A greasy helical surface bordered by positive charges poses a double problem: a binder must cover the hydrocarbon without stranding the charges away from water or a partner. This site, on a HAD-IB family phosphatase from Gammaproteobacteria, was such a surface, with isoleucines and phenylalanines lying among lysines and an arginine. The binder was a 67-residue minibinder that met it with two helices. All structures and binding outcomes here came from computation, not experiment.

Target sequence: MKKLFLVDICGTLYRENTTFLFLDNFLGSSDRCITRKNIALKIINKIMLVFFRFDLIKFYSLKRLKGISQETLYVEAAKICRSKLTENIGIHQFIDLKKQDGYDIVLVSATIDPVASYISSSLGIRCISSQLKYDNDKCLGVLEDDIFFTKHKKVSDLLLKYDLVEMITDNKTDLPLCQKCNRFYGVSYSKKDAHFWSENGAYKVYEL

Starting binder: DDDDDGLSEEERRQIKLIFDLAEGIMLALARARARRRGSSRRSLRRAEARIRRIMRDEKEDILEELQ

Co-folded model of the target and the binder:
Amino acid sequence: MKKLFLVDICGTLYRENTTFLFLDNFLGSSDRCITRKNIALKIINKIMLVFFRFDLIKFYSLKRLKGISQETLYVEAAKICRSKLTENIGIHQFIDLKKQDGYDIVLVSATIDPVASYISSSLGIRCISSQLKYDNDKCLGVLEDDIFFTKHKKVSDLLLKYDLVEMITDNKTDLPLCQKCNRFYGVSYSKKDAHFWSENGAYKVYEL
Amino acid sequence: DDDDDGLSEEERRQIKLIFDLAEGIMLALARARARRRGSSRRSLRRAEARIRRIMRDEKEDILEELQ
Repeated sequence: MKKLFLVDICGTLYRENTTFLFLDNFLGSSDRCITRKNIALKIINKIMLVFFRFDLIKFYSLKRLKGISQETLYVEAAKICRSKLTENIGIHQFIDLKKQDGYDIVLVSATIDPVASYISSSLGIRCISSQLKYDNDKCLGVLEDDIFFTKHKKVSDLLLKYDLVEMITDNKTDLPLCQKCNRFYGVSYSKKDAHFWSENGAYKVYEL
Repeated sequence: DDDDDGLSEEERRQIKLIFDLAEGIMLALARARARRRGSSRRSLRRAEARIRRIMRDEKEDILEELQ
């Protein structure tokens, strides 16, 4: 029997949104004063994301990467992630138990390739992620592939290779992919989110 | 210079007002779309309920995140 365990990264393996952890630290835009001044922008961005499937803040942040070499992005992502990621230890332990029980582990995350590359290498686990677009090894400041809403399509062929598929995620937009799994687990940071996962058929909810 | 603090009462009030405005705009857009398409009253009520639920949920998420 071939068994697959799909694992989300942002908010699941680590507490942080790993894309914004990288962008904020690399671009020096982690000024909390700027973030507070832009509360209206955060709300507008949430509305755009929920109703129009467009992340304005991500879009403009990624444009600031234009012209930067792929090598620089990968090196700096490794430096930032190595020093600043906060592991959800219980989730890492759960993944280790799944490995011991014969599951193939695959990370599936909307994080960008420089971050995904570091995490994949650090853990020795294959990662399917969003991908920046490059020309002559220079970032174009846009995504070639954004899987935030399309993880279920992205892994559909992978799922066919397995007899049993399970998933763990904190991201509600992963629910379509979760529904293709034999079992899925929710990760939550609030009772409201825990309730969401329970109502939607999660086998268990890890409350952090 | 209040970067260390959680949300002030004024900031919380402003967030709620912004969400009320956004909700009103989204409801107005939904109603205009329903008129153009000739949507049933039931279909429109479902769309409005969805908008209100989403706005409530996202407002709560933002307030929790920024506290």

At the start, the binder's first helix lay against target Ile39, Ile43, Phe51 and Phe52. Its second helix covered target Ile47, Val50 and Phe51 and formed salt bridges with Lys42, Lys46 and Lys192.

## Candidate 1: Asp2Asn

This mutation removed a charge from the binder's N-terminal loop, where Asp2 had no steady contact with the target. The predicted hold was neither tighter nor looser. Asn2 found no partner either, so the charge probably mattered little there. The starting binder remained the best design so far.

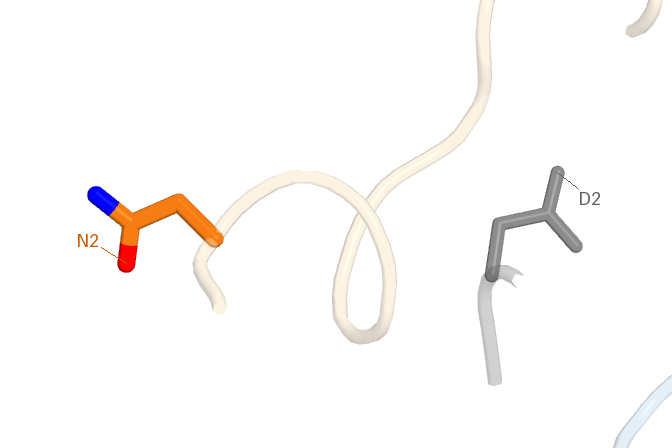
Asp2Asn, with no target residue near enough to draw; close-ups show old side chains in gray, new ones in orange and target residues in blue. Only one of the repeated predictions is pictured each time, with dashes for its possible hydrogen bonds; some don't hold up in repeat predictions, and the text doesn't count them.

## Candidate 2: Glu11Asp/Ile62Phe

Binder Glu11, in the first helix, had no stable partner, and Ile62, in the second, only grazed target Lys46. Placed in the best design so far, Glu11Asp/Ile62Phe shifted predicted binding favorably. Asp11 formed a salt bridge with target Arg36, while Phe62 nestled against Ile34, Lys42, Ile43 and Lys46. Lysine's long hydrocarbon stem can cushion an aromatic ring, so the ring, the charge pair or both could have helped. Both mutations were carried forward.

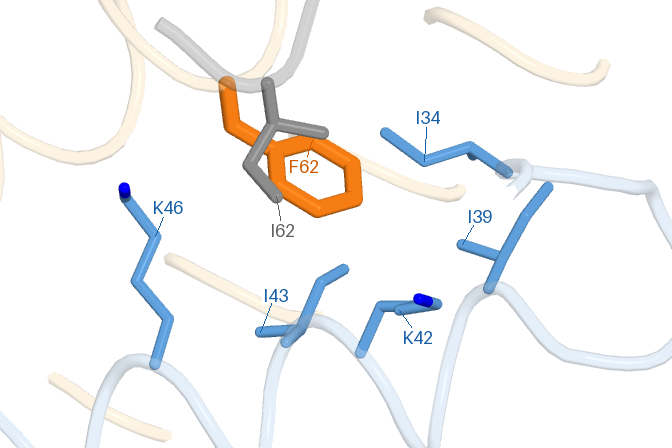
Ile62Phe beside target Ile34, Ile39, Lys42, Ile43 and Lys46.

## Candidate 3: Ile15Val

Binder Ile15, in the first helix, touched target Ile39 and Ile43. Here Ile15Val raised predicted binding. Valine, one methylene smaller, kept only the Ile43 contact. The contacts did not explain the gain, though a smaller side chain may have let the helix settle more comfortably. Val15 was kept.

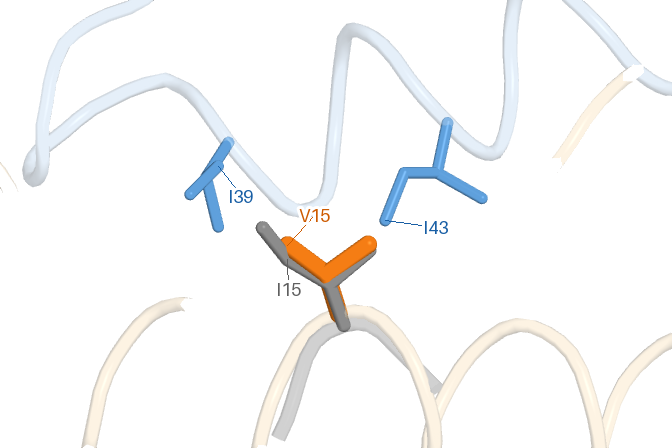
Ile15Val with target Ile39 and Ile43.

## Candidate 4: Leu7Gly/Ile18Val

In the binder's first helix, Leu7 leaned on target Arg36, and Ile18 on Ala40 and Ile43. When Leu7Gly/Ile18Val was introduced, predicted binding declined. Gly7 hardly reached Arg36, and Val18 lost Ala40. Both mutations removed nonpolar surface, a plausible cost that this candidate could not apportion between them. The pair was dropped.

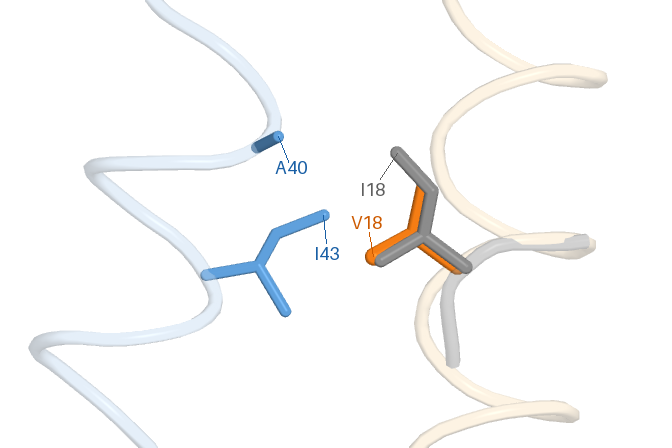
Ile18Val with target Ala40 and Ile43.

## Candidate 5: Glu65Trp

Binder Glu65, near the end of the second helix, rested against target Ile34. The modelled interaction with the Glu65Trp variant suffered badly. Trp65 still touched Ile34, but binder Phe62 lost its contact with target Lys46. The bulky indole may have disturbed the neighboring ring, and it also removed a negative charge near a basic surface. Glu65 stayed.

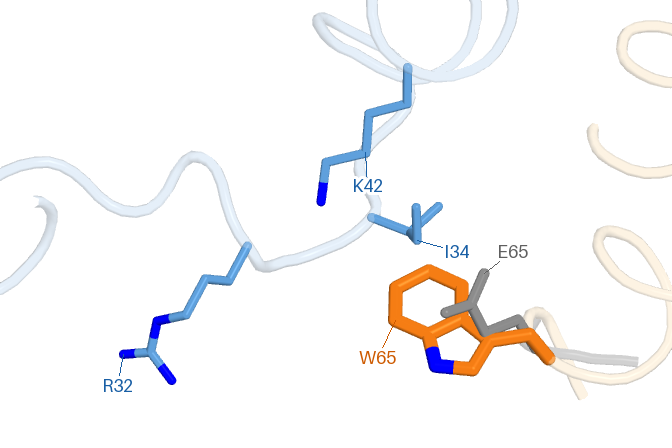
Glu65Trp among target Arg32, Ile34 and Lys42.

## Candidate 6: Leu7Gly/Ala22Leu

Binder Leu7 still lay against target Arg36, while Ala22, further along the first helix, touched Ile47. With Leu7Gly/Ala22Leu, the predicted hold became tighter. This time the Gly7 backbone hydrogen-bonded to Arg36, and Leu22 reached target Ile44. Leucine plausibly covered hydrophobic surface beyond alanine's reach. Glycine had made no such bond in candidate 4, so its value may have depended on context. Both mutations joined the best design so far.

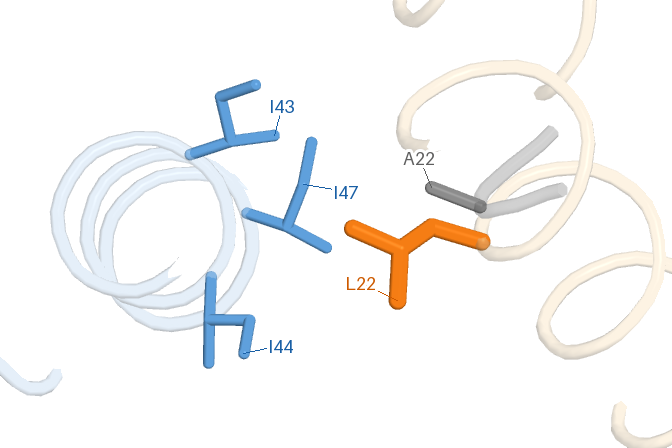
Ala22Leu with target Ile43, Ile44 and Ile47.

## Candidate 7: Ile54Gly

Binder Ile54, in the second helix, sat against target Phe51. Ile54Gly shifted predicted binding very unfavorably. Gly54 scarcely touched the ring, and binder Ile51 lost it too. Target Lys192 also exchanged binder Glu60 for Glu64 as a partner. Glycine probably both uncovered Phe51 and loosened the helix, and the mutation was discarded.

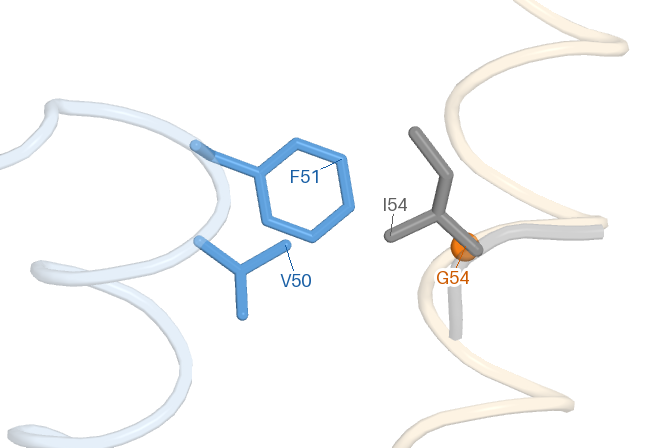
Ile54Gly near target Val50 and Phe51.

## Candidate 8: Ile18Val

Binder Ile18, touching target Ala40 and Ile43, was now mutated alone. Here Ile18Val kept predicted binding about steady. Val18 gave up Ala40, while binder Leu22 gained contact with Ile43, perhaps compensating. This hinted that Leu7Gly had contributed to the decline in candidate 4, although that design lacked Leu22. Ile18 was retained.

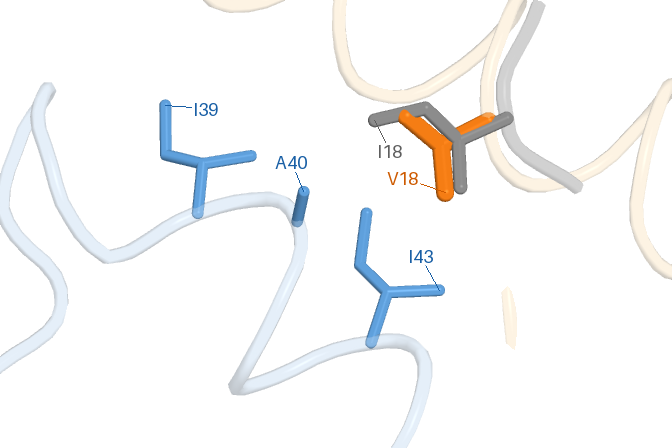
Ile18Val with target Ile39, Ala40 and Ile43.

## Candidate 9: Gly7Ala/Met55Phe

Binder Gly7 hydrogen-bonded to target Arg36, and Met55, in the second helix, covered Ile47 and Phe51. When Gly7Ala/Met55Phe entered the best design so far, predicted binding declined. Ala7 lost the hydrogen bond, and Phe55 merely kept methionine's partners. The missing bond could have been responsible, as could a rigid ring replacing an adaptable chain. Neither mutation was kept.

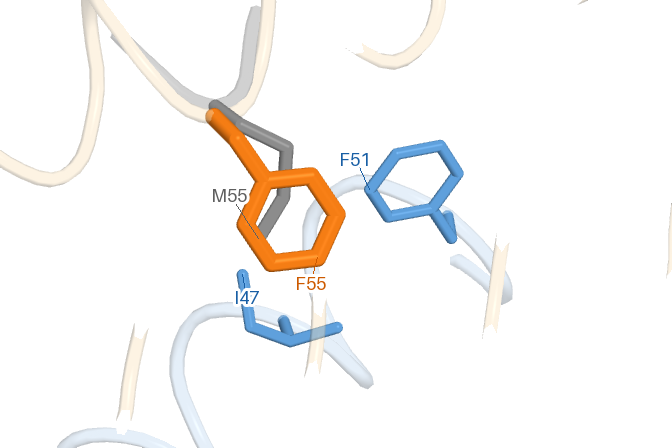
Met55Phe with target Ile47 and Phe51.

## Candidate 10: Asp11Trp/Phe19Ile

Binder Asp11 formed a salt bridge with target Arg36 and touched Ile39, while Phe19, also in the first helix, spanned Ile43 and Ile47. The predicted interaction with this variant suffered severely. Trp11 touched the same residues but could not pair with a charge, and Ile19 fell short of Ile47. The second helix also lost contacts with target Ile34, Val50 and Lys192, suggesting that the disturbance spread across the interface. Both mutations were rejected.

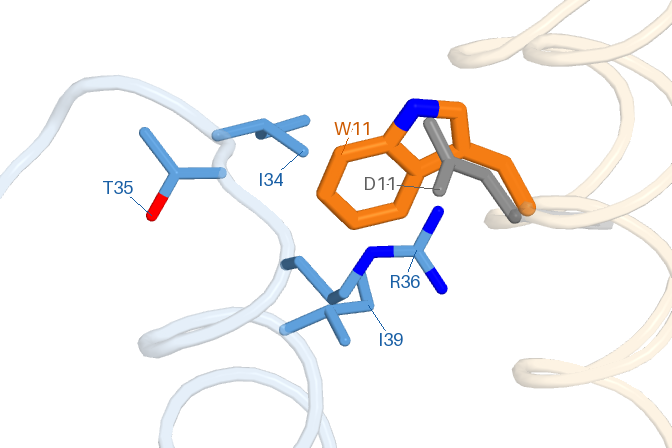
Asp11Trp with target Ile34, Thr35, Arg36 and Ile39.

## Candidate 11: Glu23Thr/Glu58Gln

Binder Glu23, in the first helix, had no lasting target contact. Glu58, in the second, lay along target Lys46 and Val50 and formed a salt bridge with the lysine. With both mutations, the predicted hold was essentially unchanged. Thr23 remained unengaged, while Gln58 kept both neighbors and hydrogen-bonded to Lys46. A neutral polar group of similar reach could apparently stand in for the charge. The best design so far stayed as it was.

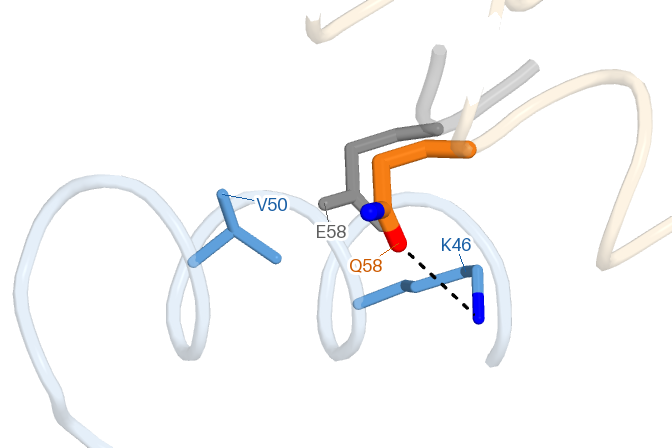
Glu58Gln with target Lys46 and Val50.

## Candidate 12: Gly7Pro/Glu58Ala

Binder Gly7 and Glu58 supplied polar links to target Arg36 and Lys46, respectively. Gly7Pro/Glu58Ala shifted predicted binding sharply for the worse. Pro7 lost Arg36, though binder Ser8 picked up a hydrogen bond to it. Ala58 still touched Lys46 and Val50 but offered no polar group. The first helix also lost target Ala40, Ile44 and Phe52. A backbone constrained by proline, a lysine deprived of its partner, or both might explain the drop. The pair was discarded.

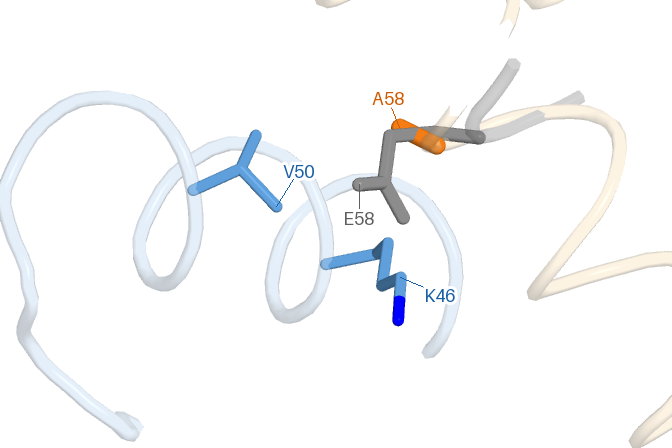
Glu58Ala with target Lys46 and Val50.

## Candidate 13: Asp1Asn/Ile51Val

Binder Asp1, at the N-terminus, had no steady partner, and Ile51, in the second helix, touched target Phe51. Here Asp1Asn/Ile51Val kept predicted binding roughly level. Asn1 stayed out of the interface and Val51 still met the ring, so the smaller branched side chain seemed sufficient. Neither was carried forward.

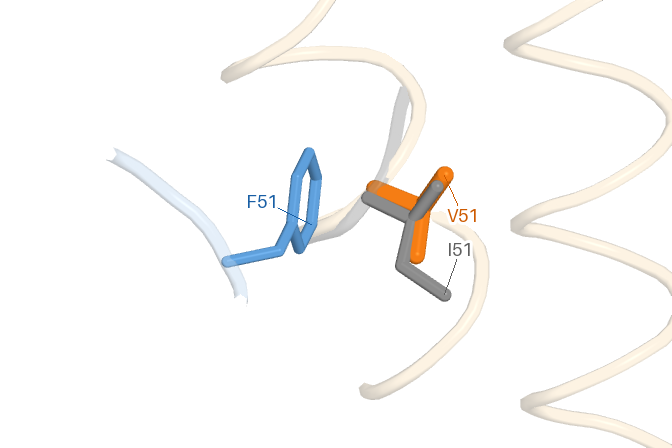
Ile51Val beside target Phe51.

## Candidate 14: Ile18Val/Glu60Tyr

Binder Ile18 touched target Ala40 and Ile43, while Glu60, in the second helix, formed a salt bridge with Lys192. When both mutations were introduced, predicted binding declined. Val18 again lost Ala40, and Tyr60 made no steady contact. Because Ile18Val alone had been neutral in this same design, Glu60Tyr was the likely cause, presumably through the lost charge pair. Neither was adopted.

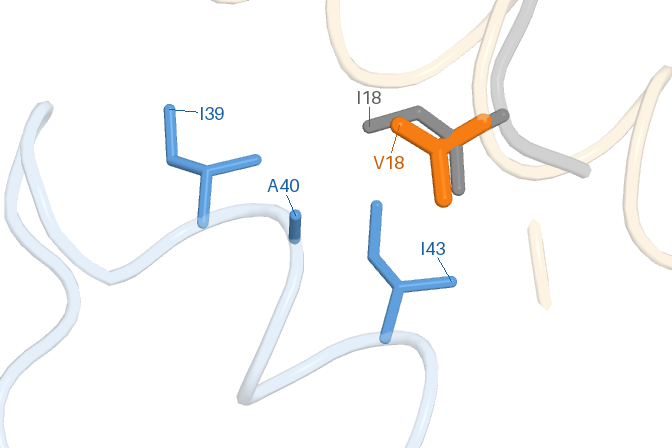
Ile18Val near target Ile39, Ala40 and Ile43.

## Candidate 15: Glu58Ser/Phe62Leu

Binder Glu58 and Phe62, a helical turn apart, both contacted target Lys46, with Glu58 also reaching Val50 and Phe62 reaching Ile34, Lys42 and Ile43. The predicted interaction with this variant suffered greatly. The binder could not be placed reliably on the target, so no new contacts could be read. Shrinking both residues may have undermined a central anchor, but their separate effects were unknown. Both originals stayed.

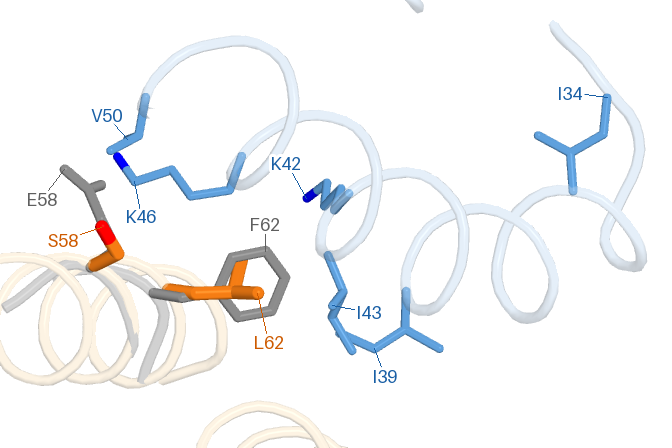
Glu58Ser/Phe62Leu with target Ile34, Ile39, Lys42, Ile43, Lys46 and Val50.

## Candidate 16: Gly7Leu/Lys59Glu

Binder Gly7 held target Arg36 through its backbone, while Lys59, in the second helix, had no stable partner. With Gly7Leu/Lys59Glu, the predicted hold became looser. Neither new residue engaged the target steadily. Binder Phe62 traded target Ile34 for Ile39, and Glu65 traded Ile34 for a salt bridge with Lys46. Every replacement of Gly7 had lost its hydrogen bond and fared worse, which suggested a role for glycine, though another mutation always came along. This pair was dropped.

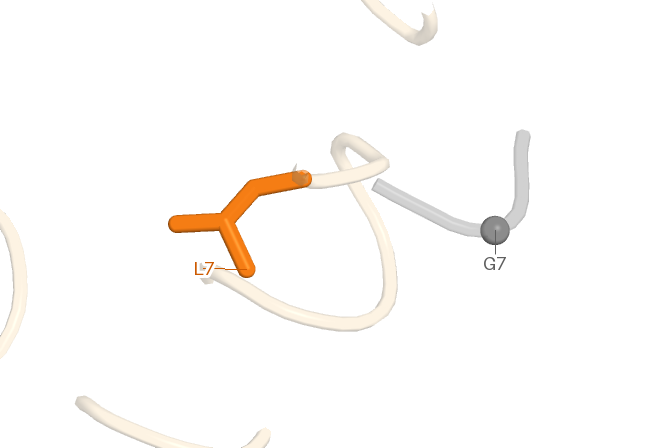
Gly7Leu, with no target residue near enough to draw.

## What the target wants

The best design overall was candidate 6, carrying Leu7Gly/Glu11Asp/Ile15Val/Ala22Leu/Ile62Phe. It was predicted to bind far better than the start, with a confidently modelled interface.

Final binder: DDDDDGGSEEDRRQVKLIFDLLEGIMLALARARARRRGSSRRSLRRAEARIRRIMRDEKEDFLEELQ

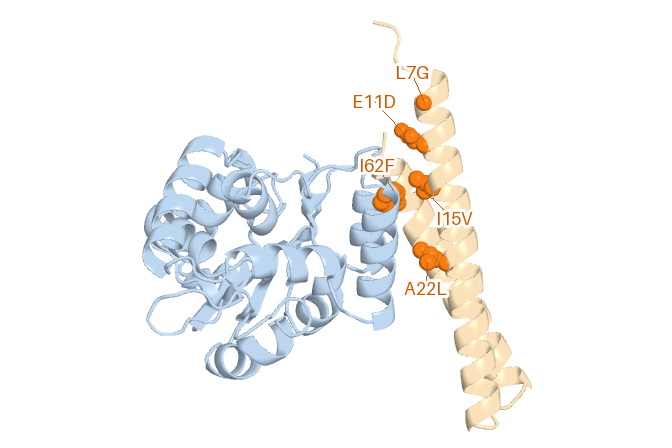
The final complex, with the target in pale blue, the binder in pale orange and side chains differing from the start as orange spheres.

The predictions favored continuous, well-fitted hydrophobic cover. Binder Val15, Ile18, Phe19 and Leu22 covered the target's Ala40, Ile43, Ile44 and Ile47, while Met26, Ile51, Ile54 and Met55 surrounded target Phe51. Binder Phe62 supplied a ring between target Ile34, Ile43 and the stems of Lys42 and Lys46. Valine was preferred to isoleucine at binder position 15 and tolerated at 18 and 51.

Around that core, the predictions favored polar partners for the target's charges: the Gly7 backbone and Asp11 for Arg36, glutamate or glutamine at 58 for Lys46, and Glu60 and Asp61 for Lys192. They argued against glycine at binder position 54, tryptophan at 65 and tyrosine at 60. More tentatively, since those mutations came in pairs, they also argued against replacing Gly7 or Asp11, putting a ring at 55, or shrinking residues 19, 58 and 62.